The target is an archaeal Nudix hydrolase domain-containing protein.

Target sequence: MAKEMDKIVASGLVIVKDGKLLVSNDGKDNFFKIPGGKVKFGESLENCAIRELKEEAGFKGKIISKLPTLKLSKKPQTSEKMNIFLYHFMGEIENFKNNFNSFEHFGHKICWVKIDSLNKEDVAPNINFLREKGELK

Starting minibinder: GPLDFSDPEDFQELYRLIRELDPDLTEEDLRVFLDSDRYKKWKKKNPNASYIEVIEQYQNHVLSSFFTGPN

The two are predicted to dock like this:
């Protein structure tokens, strides 16, 4: 295994418009997630977030600013065993033409959700982390 | 032949390999992943997948609690 297999690095894009968050759901979990995924070899964190938005929702995005990183361990009794680094960026959609409530893109349900109406169980833990830090504005 | 993780030898080799990535992985954690609907659907479409390919699916499994993964 390569040396970089001892941690997991992922990057995702937070898009907020008119008090709503762009989210996706692949039908496998009962909560919403933001677009994102594992950073590829030689790929920047920013390009990963943009690529994942394009792959998952079909939109071309751009980076506005960096948001807080969430560092996790799968085994919290000792926080140094496996590190998961979830990078987040605030972004915008460059070629956005149509208002929509929801649509499907290659098996992913893409929709806008009102941030103020979300319960903690409605969204993934990293979205709750960002919301609790006041970053979903 | 194709990997079959109901076979103890194939399971233990996967476990050994993934622990190089994730030293805290328990056998129970690995069984949860292998029993997941996402992995089983993928394995059915990829019956001759290598250990490396299965390990990549494990990484996607870990990330799936936070981001939408590939289908």

All structures here are models, and every effect on binding is predicted from them rather than measured.

The first step is Q59→R, in the binder's fourth helix, where the glutamine packs on target M5 and hydrogen-bonds to K38. The swap is expected to help. The arginine lies against target M5, I8 and M82 and bonds to the backbone of D6, M82 and N83, while binder N60 takes over the bond to K38. Its reach and multiple hydrogen-bond donors probably suit these exposed backbone groups. R59 enters the parent sequence.

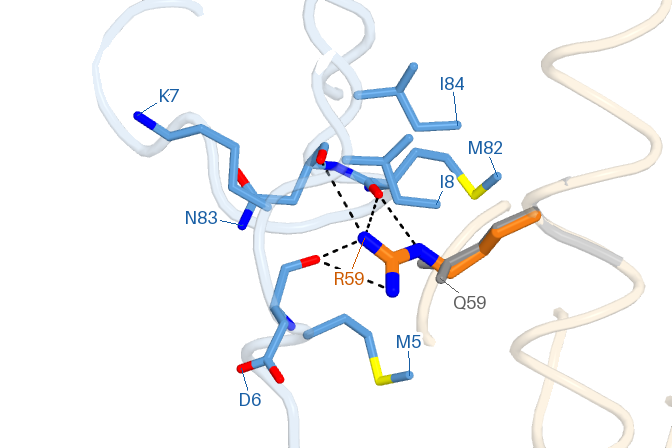
Q59→R near target M5, D6, I8, M82 and N83, with the old binder laid onto the new pose (old side chain gray, new one orange, target blue). Each close-up shows one of several predicted models, with close polar atoms joined by dashes; the discussion ignores those that don't recur across predictions.

Next comes F66→A + T68→G. The helix 4 phenylalanine rests on target L70, L72, L86, P125 and N126; the loop threonine touches S24 and K33 and bonds to E56 and the I34 backbone. This pair is expected to hurt. Only backbone bonds remain, from A66 to target N126 and from G68 to I34, suggesting that the lost side chains were doing useful work.

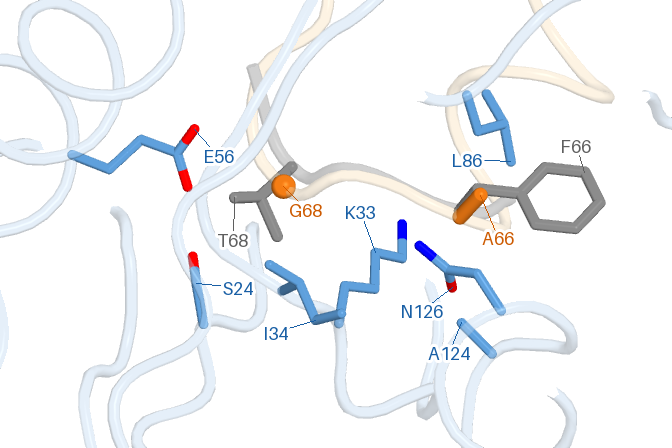
F66→A + T68→G among target S24, K33, I34, E56, L86 and N126.

F66→A is then tried alone, removing the same ring from the target's leucine-rich patch. It too is expected to hurt. The alanine bonds to target N126 through its backbone, and binder V62 picks up L72, but this apparently cannot replace the ring's hydrophobic coverage.

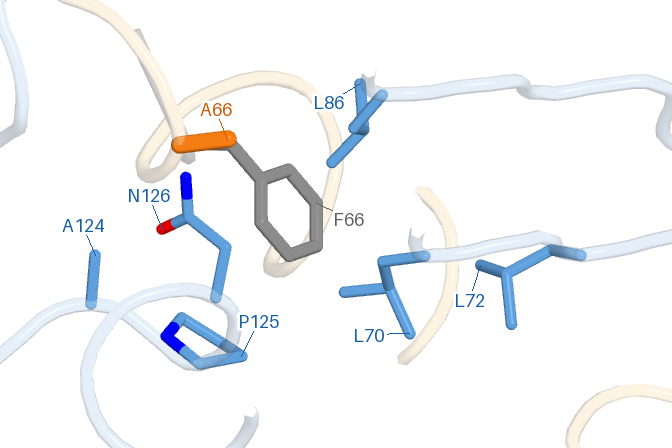
F66→A beside target L70, L72, L86, P125 and N126.

F66→A + P70→M combines that truncation with a swap at a tail proline that has no consistent target contact. Together they are expected to help. The pose shifts: M70 packs on target A10, G37 and K38, A66 touches L86, and binder L21 and D22 reach L72. Since A66 alone was unfavorable, the gain points to the methionine, whose flexible, nonpolar chain covers surface the proline left unused. Both swaps are carried forward.

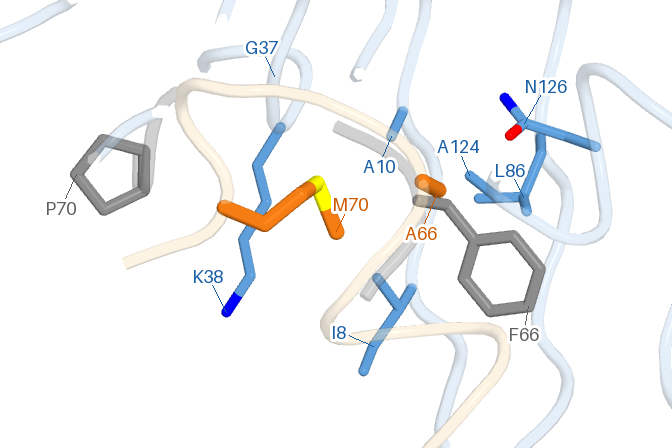
F66→A + P70→M with target A10, G37, K38, L86 and N126.

L21→M + L63→F changes a helix 1 leucine resting on target L72 and a helix 4 leucine resting on I8 and I84. The combination is expected to hurt. M21 only grazes target K71, L72, S73 and M82, whereas F63 keeps its predecessor's partners and adds K38. Looser packing at binder position 21 may be responsible, but neither swap is tested alone.

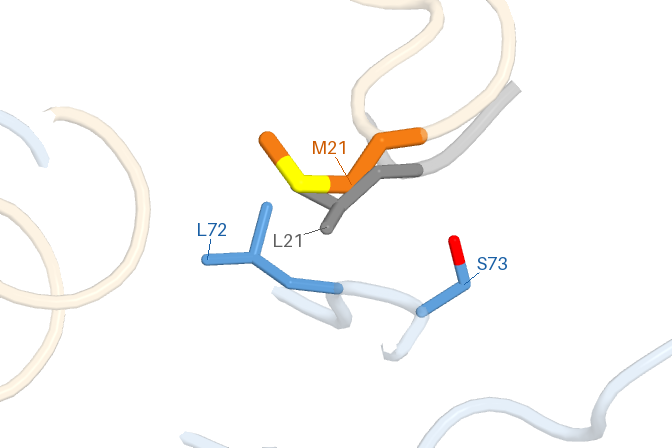
L21→M next to target L72 and S73.

V62→L enlarges a helix 4 valine that packs against target L72 and P125. It is expected to hurt badly, and the model finds no reliable binding pose. The space here may be too tight for a longer side chain.

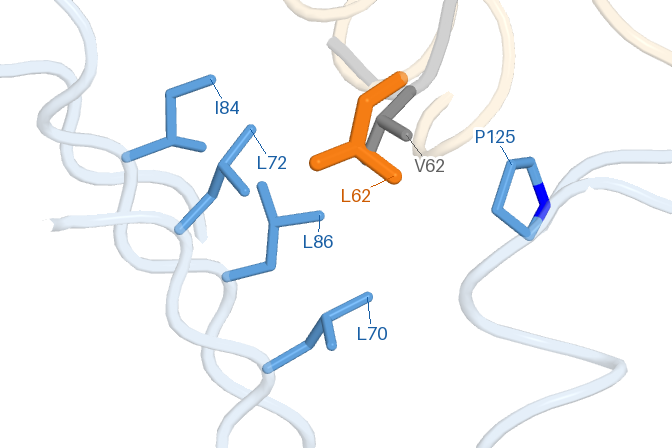
V62→L among target L70, L72, I84, L86 and P125.

L63→D + F67→T replaces the leucine on target I8 and I84, along with a loop phenylalanine nestled among A10, S11, G12, I34, G36, L86 and H88. The pair is expected to hurt severely. No dependable pose emerges. A carboxylate facing isoleucines and a small polar residue in the ring's pocket are both plausible causes.

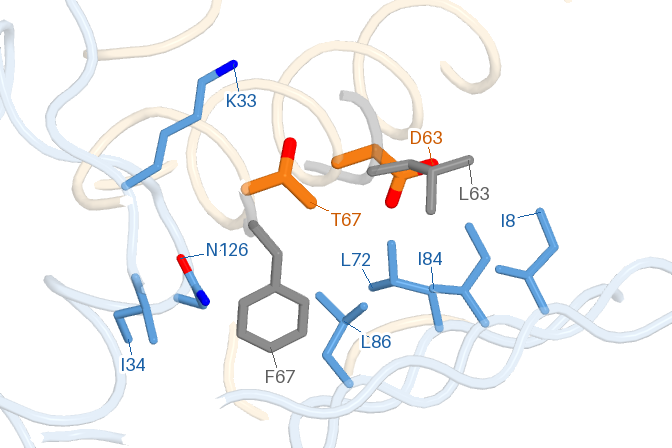
L63→D + F67→T laid onto the earlier pose, near target I8, I34, I84 and L86.

T68→G now comes on its own. In this parent sequence the threonine hydrogen-bonds to target S24, touches E56 and H108, and pairs with the I34 backbone. The swap is expected to hurt greatly, leaving the binder's placement uncertain. Glycine removes a polar anchor and probably loosens the loop beside binder F67.

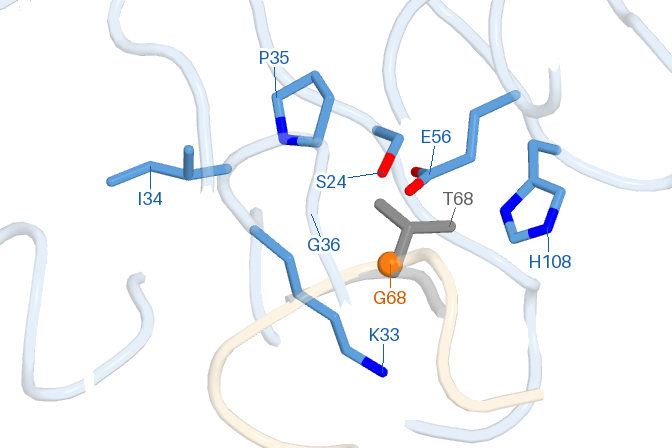
T68→G near target S24, I34, E56 and H108.

L21→A + F67→L shrinks both the leucine on target L72 and the ring in the pocket around G12 and I34. This step is expected to hurt a great deal. The binder adopts a different pose, with A21 on target M5 and L67 merely brushing F31, K33, L86 and A124 through N126. Hydrophobicity alone may not hold binder position 67 in its pocket, though A21 could share the blame.

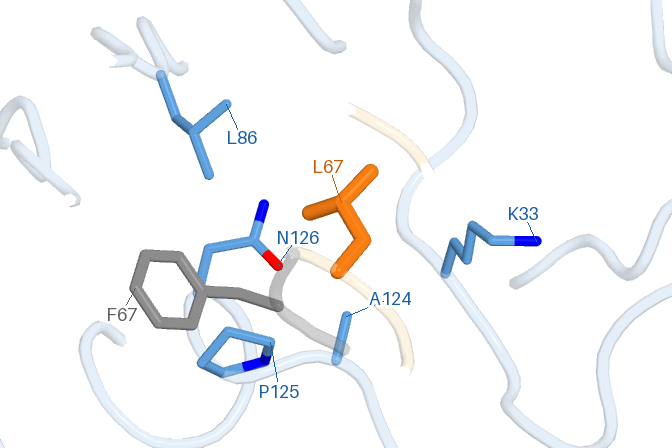
F67→L near target K33, L86, A124, P125 and N126, with the old binder laid onto the new pose.

In S65→K + F67→V, a helix 4 serine touching target F31 changes together with the same pocket phenylalanine. The swaps are expected to hurt heavily, and the complex cannot be modelled with confidence. Valine probably underfills the pocket, and the lysine may also be unwelcome near target K33.

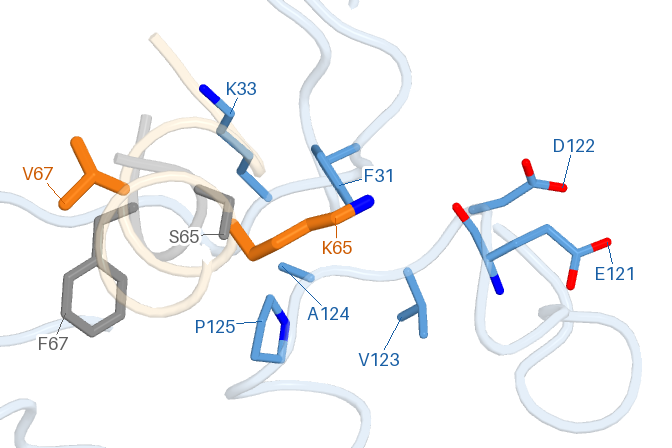
S65→K + F67→V laid onto the earlier pose, near target F31, K33, A124 and P125.

T68→N returns to the threonine that contacts target S24, I34, E56 and H108. This swap is expected to help. The asparagine hydrogen-bonds to both S24 and E56 and packs on D26, while binder D29 gains a bond to target N128. A short amide seems well sized to bridge these polar groups, even without the backbone bond to I34. N68 joins the parent sequence.

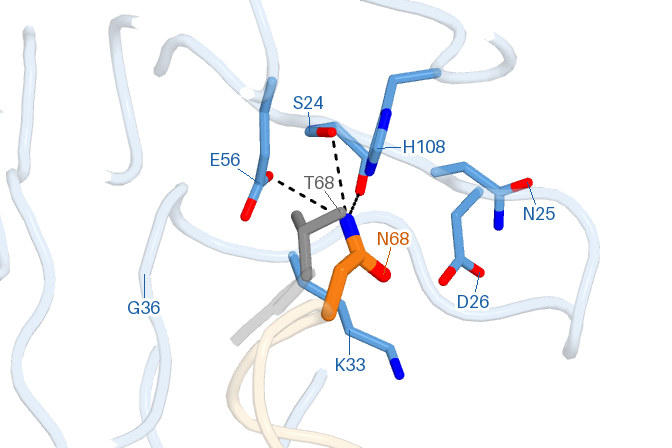
T68→N with target S24, D26, E56 and H108.

M70→W puts a bulky ring in place of the methionine on target A10, G37 and K38. It is expected to hurt. The tryptophan keeps K38 but trades A10 and G37 for I8; binder F67 loses target H88, and R59 loses a salt bridge to target E80. The rigid ring may fit this surface less closely and disturb the neighboring pocket.

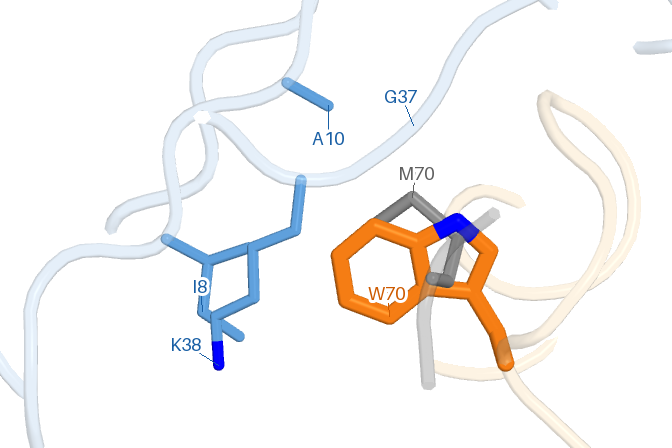
M70→W beside target I8, A10, G37 and K38.

E20→Q + L21→I alters helix 1, where the glutamate skims target S73, K75 and Q77, and the leucine packs on L72 and pairs with the S73 backbone. Little difference is expected. Q20 touches target P76, and I21 keeps the backbone bond while its packing moves to S73 and K75. Binder R59 exchanges target E80 for the S73 backbone. Gains and losses appear to balance, and the parent sequence stays.

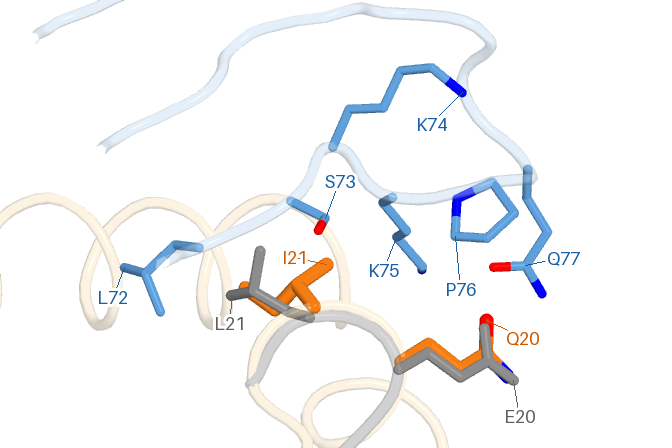
E20→Q + L21→I along target L72 through Q77.

L21→I by itself tests the leucine on target L72 and S73 with the glutamate intact. Predicted binding is again about level. The isoleucine retains the backbone bond and packs on target S73, K75 and P76, so either isomer seems acceptable here. The swap is not adopted at this step.

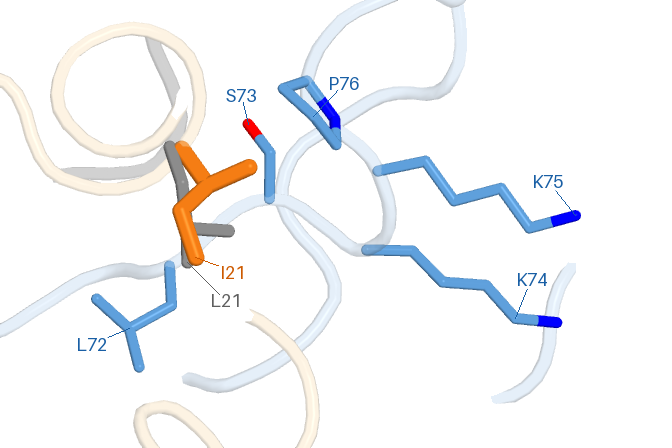
L21→I along target L72 through P76.

A66→P changes the alanine that touches target L86 and bonds through its backbone to N126. Proline is expected to hurt sharply, and no convincing pose results. With no backbone NH and a constrained ring, it likely distorts the end of helix 4 just before binder F67.

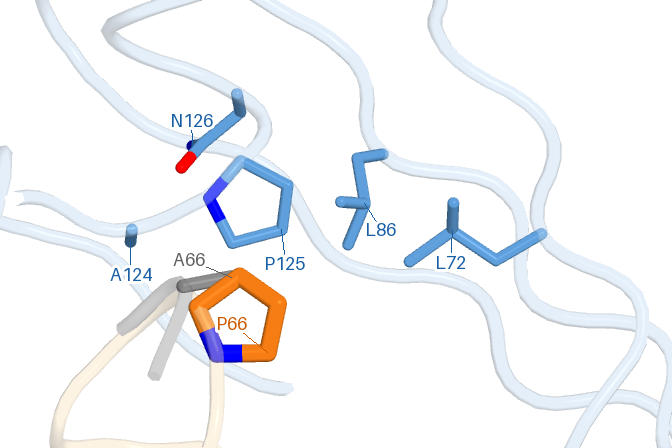
A66→P near target L86, A124, P125 and N126.

L21→I + L30→Q pairs the swap at target L72 and S73 with one at a helix 2 leucine that makes no lasting target contact. The pair is expected to help. I21 sits as it did alone, and Q30 still has no steady partner. Binder V32 gains target F31, and binder D29 leaves the like-charged target E132, although binder E28 and D29 lose salt bridges to target K120. Because I21 alone was neutral, Q30 is implicated, perhaps through the positioning of helix 2; the contacts give no clear explanation. Both swaps enter the parent sequence.

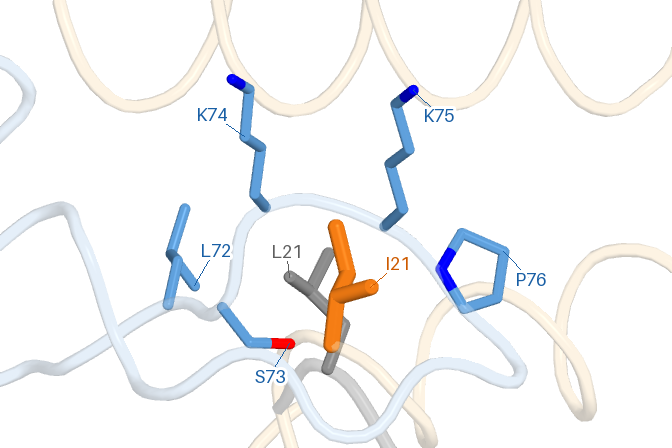
L21→I, one of this step's swaps, beside target S73, K75 and P76.

R59→K keeps the charge of an arginine that now bonds to target N83 and the S73 backbone and packs on K74 and I84. Lysine is expected to hurt markedly. It gives up those contacts for packing on target E80 and M82 and a salt bridge to E80. Arginine's broad hydrogen-bonding head therefore seems to matter more than charge alone.

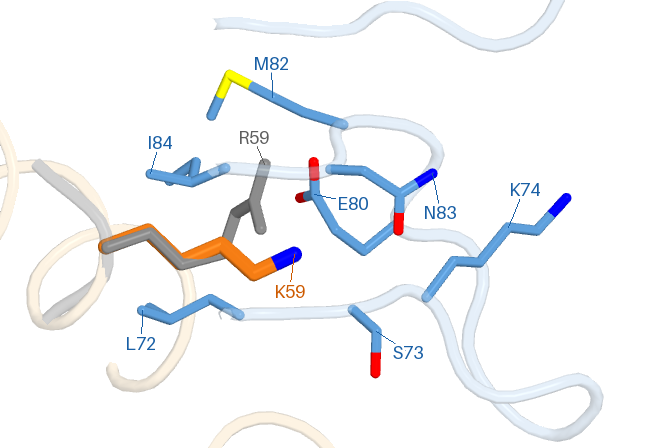
R59→K among target S73, K74, E80, M82, N83 and I84.

N68→Q lengthens the amide that bonds to target S24 and E56 and touches D26 and H108. The extra carbon is expected to hurt. Glutamine packs widely and bonds to target D26 and the I34 backbone, but the bonds to S24 and E56 disappear, as does binder G69's backbone bond to target K38. It probably overshoots the groups that asparagine bridges.

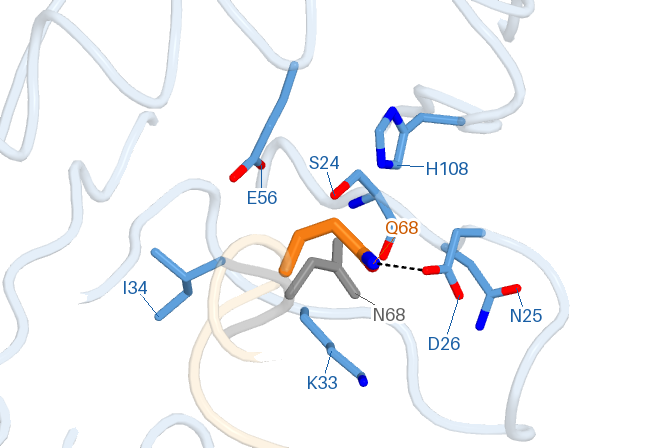
N68→Q with target S24, D26, I34, E56 and H108.

E20→R + G69→R replaces a glutamate that touches target P76 and bonds to the Q77 backbone, plus a tail glycine paired with the G36 and K38 backbone. These swaps are expected to hurt substantially. R20 forms a salt bridge with target E80, and R69 keeps the backbone bonds while adding bridges to E52 and E55. However, the pose shifts and binder I21 loses target S73 and K75. That displacement may outweigh the new charge pairs, though either swap could cause it.

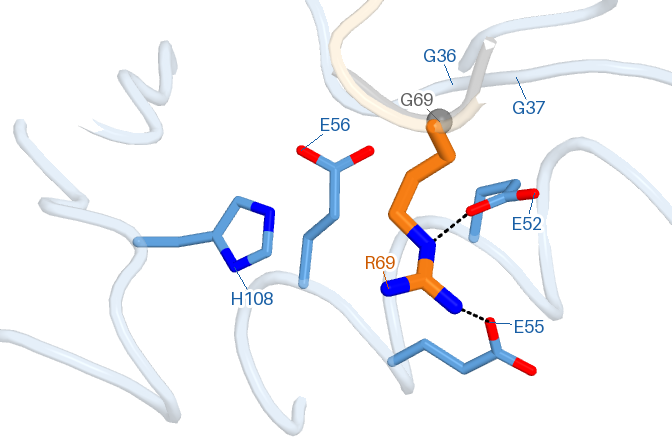
G69→R near target G36, G37, E52, E55 and E56.

The best design carries L21→I + L30→Q + Q59→R + F66→A + T68→N + P70→M. It is predicted to bind far better than the starting minibinder, with a confidently modelled interface.

Final sequence: GPLDFSDPEDFQELYRLIREIDPDLTEEDQRVFLDSDRYKKWKKKNPNASYIEVIEQYRNHVLSSAFNGMN

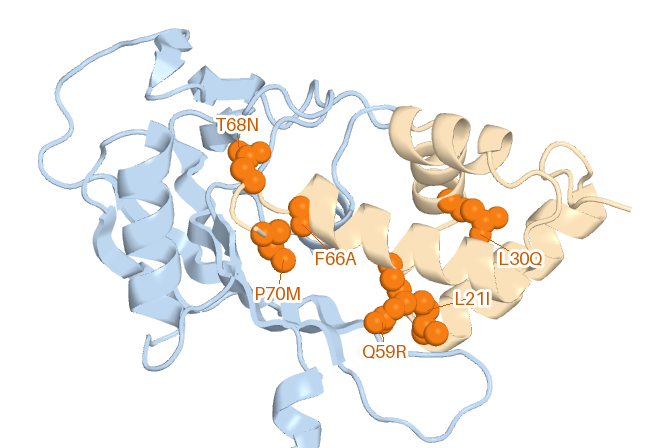
The whole final complex, with the target pale blue, the binder pale orange and the side chains that differ from the start as orange spheres.

For this target, the predictions favor an interface carried by the end of the binder's fourth helix and the tail after it. Binder F67 fills the pocket around target G12, I34, L86 and H88; every variant replacing it fares much worse, although each includes a second swap. Beyond it, the models prefer a short amide at 68 for target S24 and E56, and a flexible hydrophobe at 70 for A10, G37 and K38. Glycine remains the best-supported choice at 69, with its backbone bonded to the target's.

Along the helix, they favor arginine at binder position 59, compact valine at 62 and, less certainly, leucine at 63 against target I8 and I84. Alanine at 66 is favored only in company with M70. Leucine or isoleucine serves at binder position 21, and glutamine at 30 appears to help indirectly. The predictions argue against lysine at 59, leucine at 62, proline at 66, glycine or glutamine at 68 and tryptophan at 70, and against accepting new salt bridges at the cost of established packing and hydrogen bonds.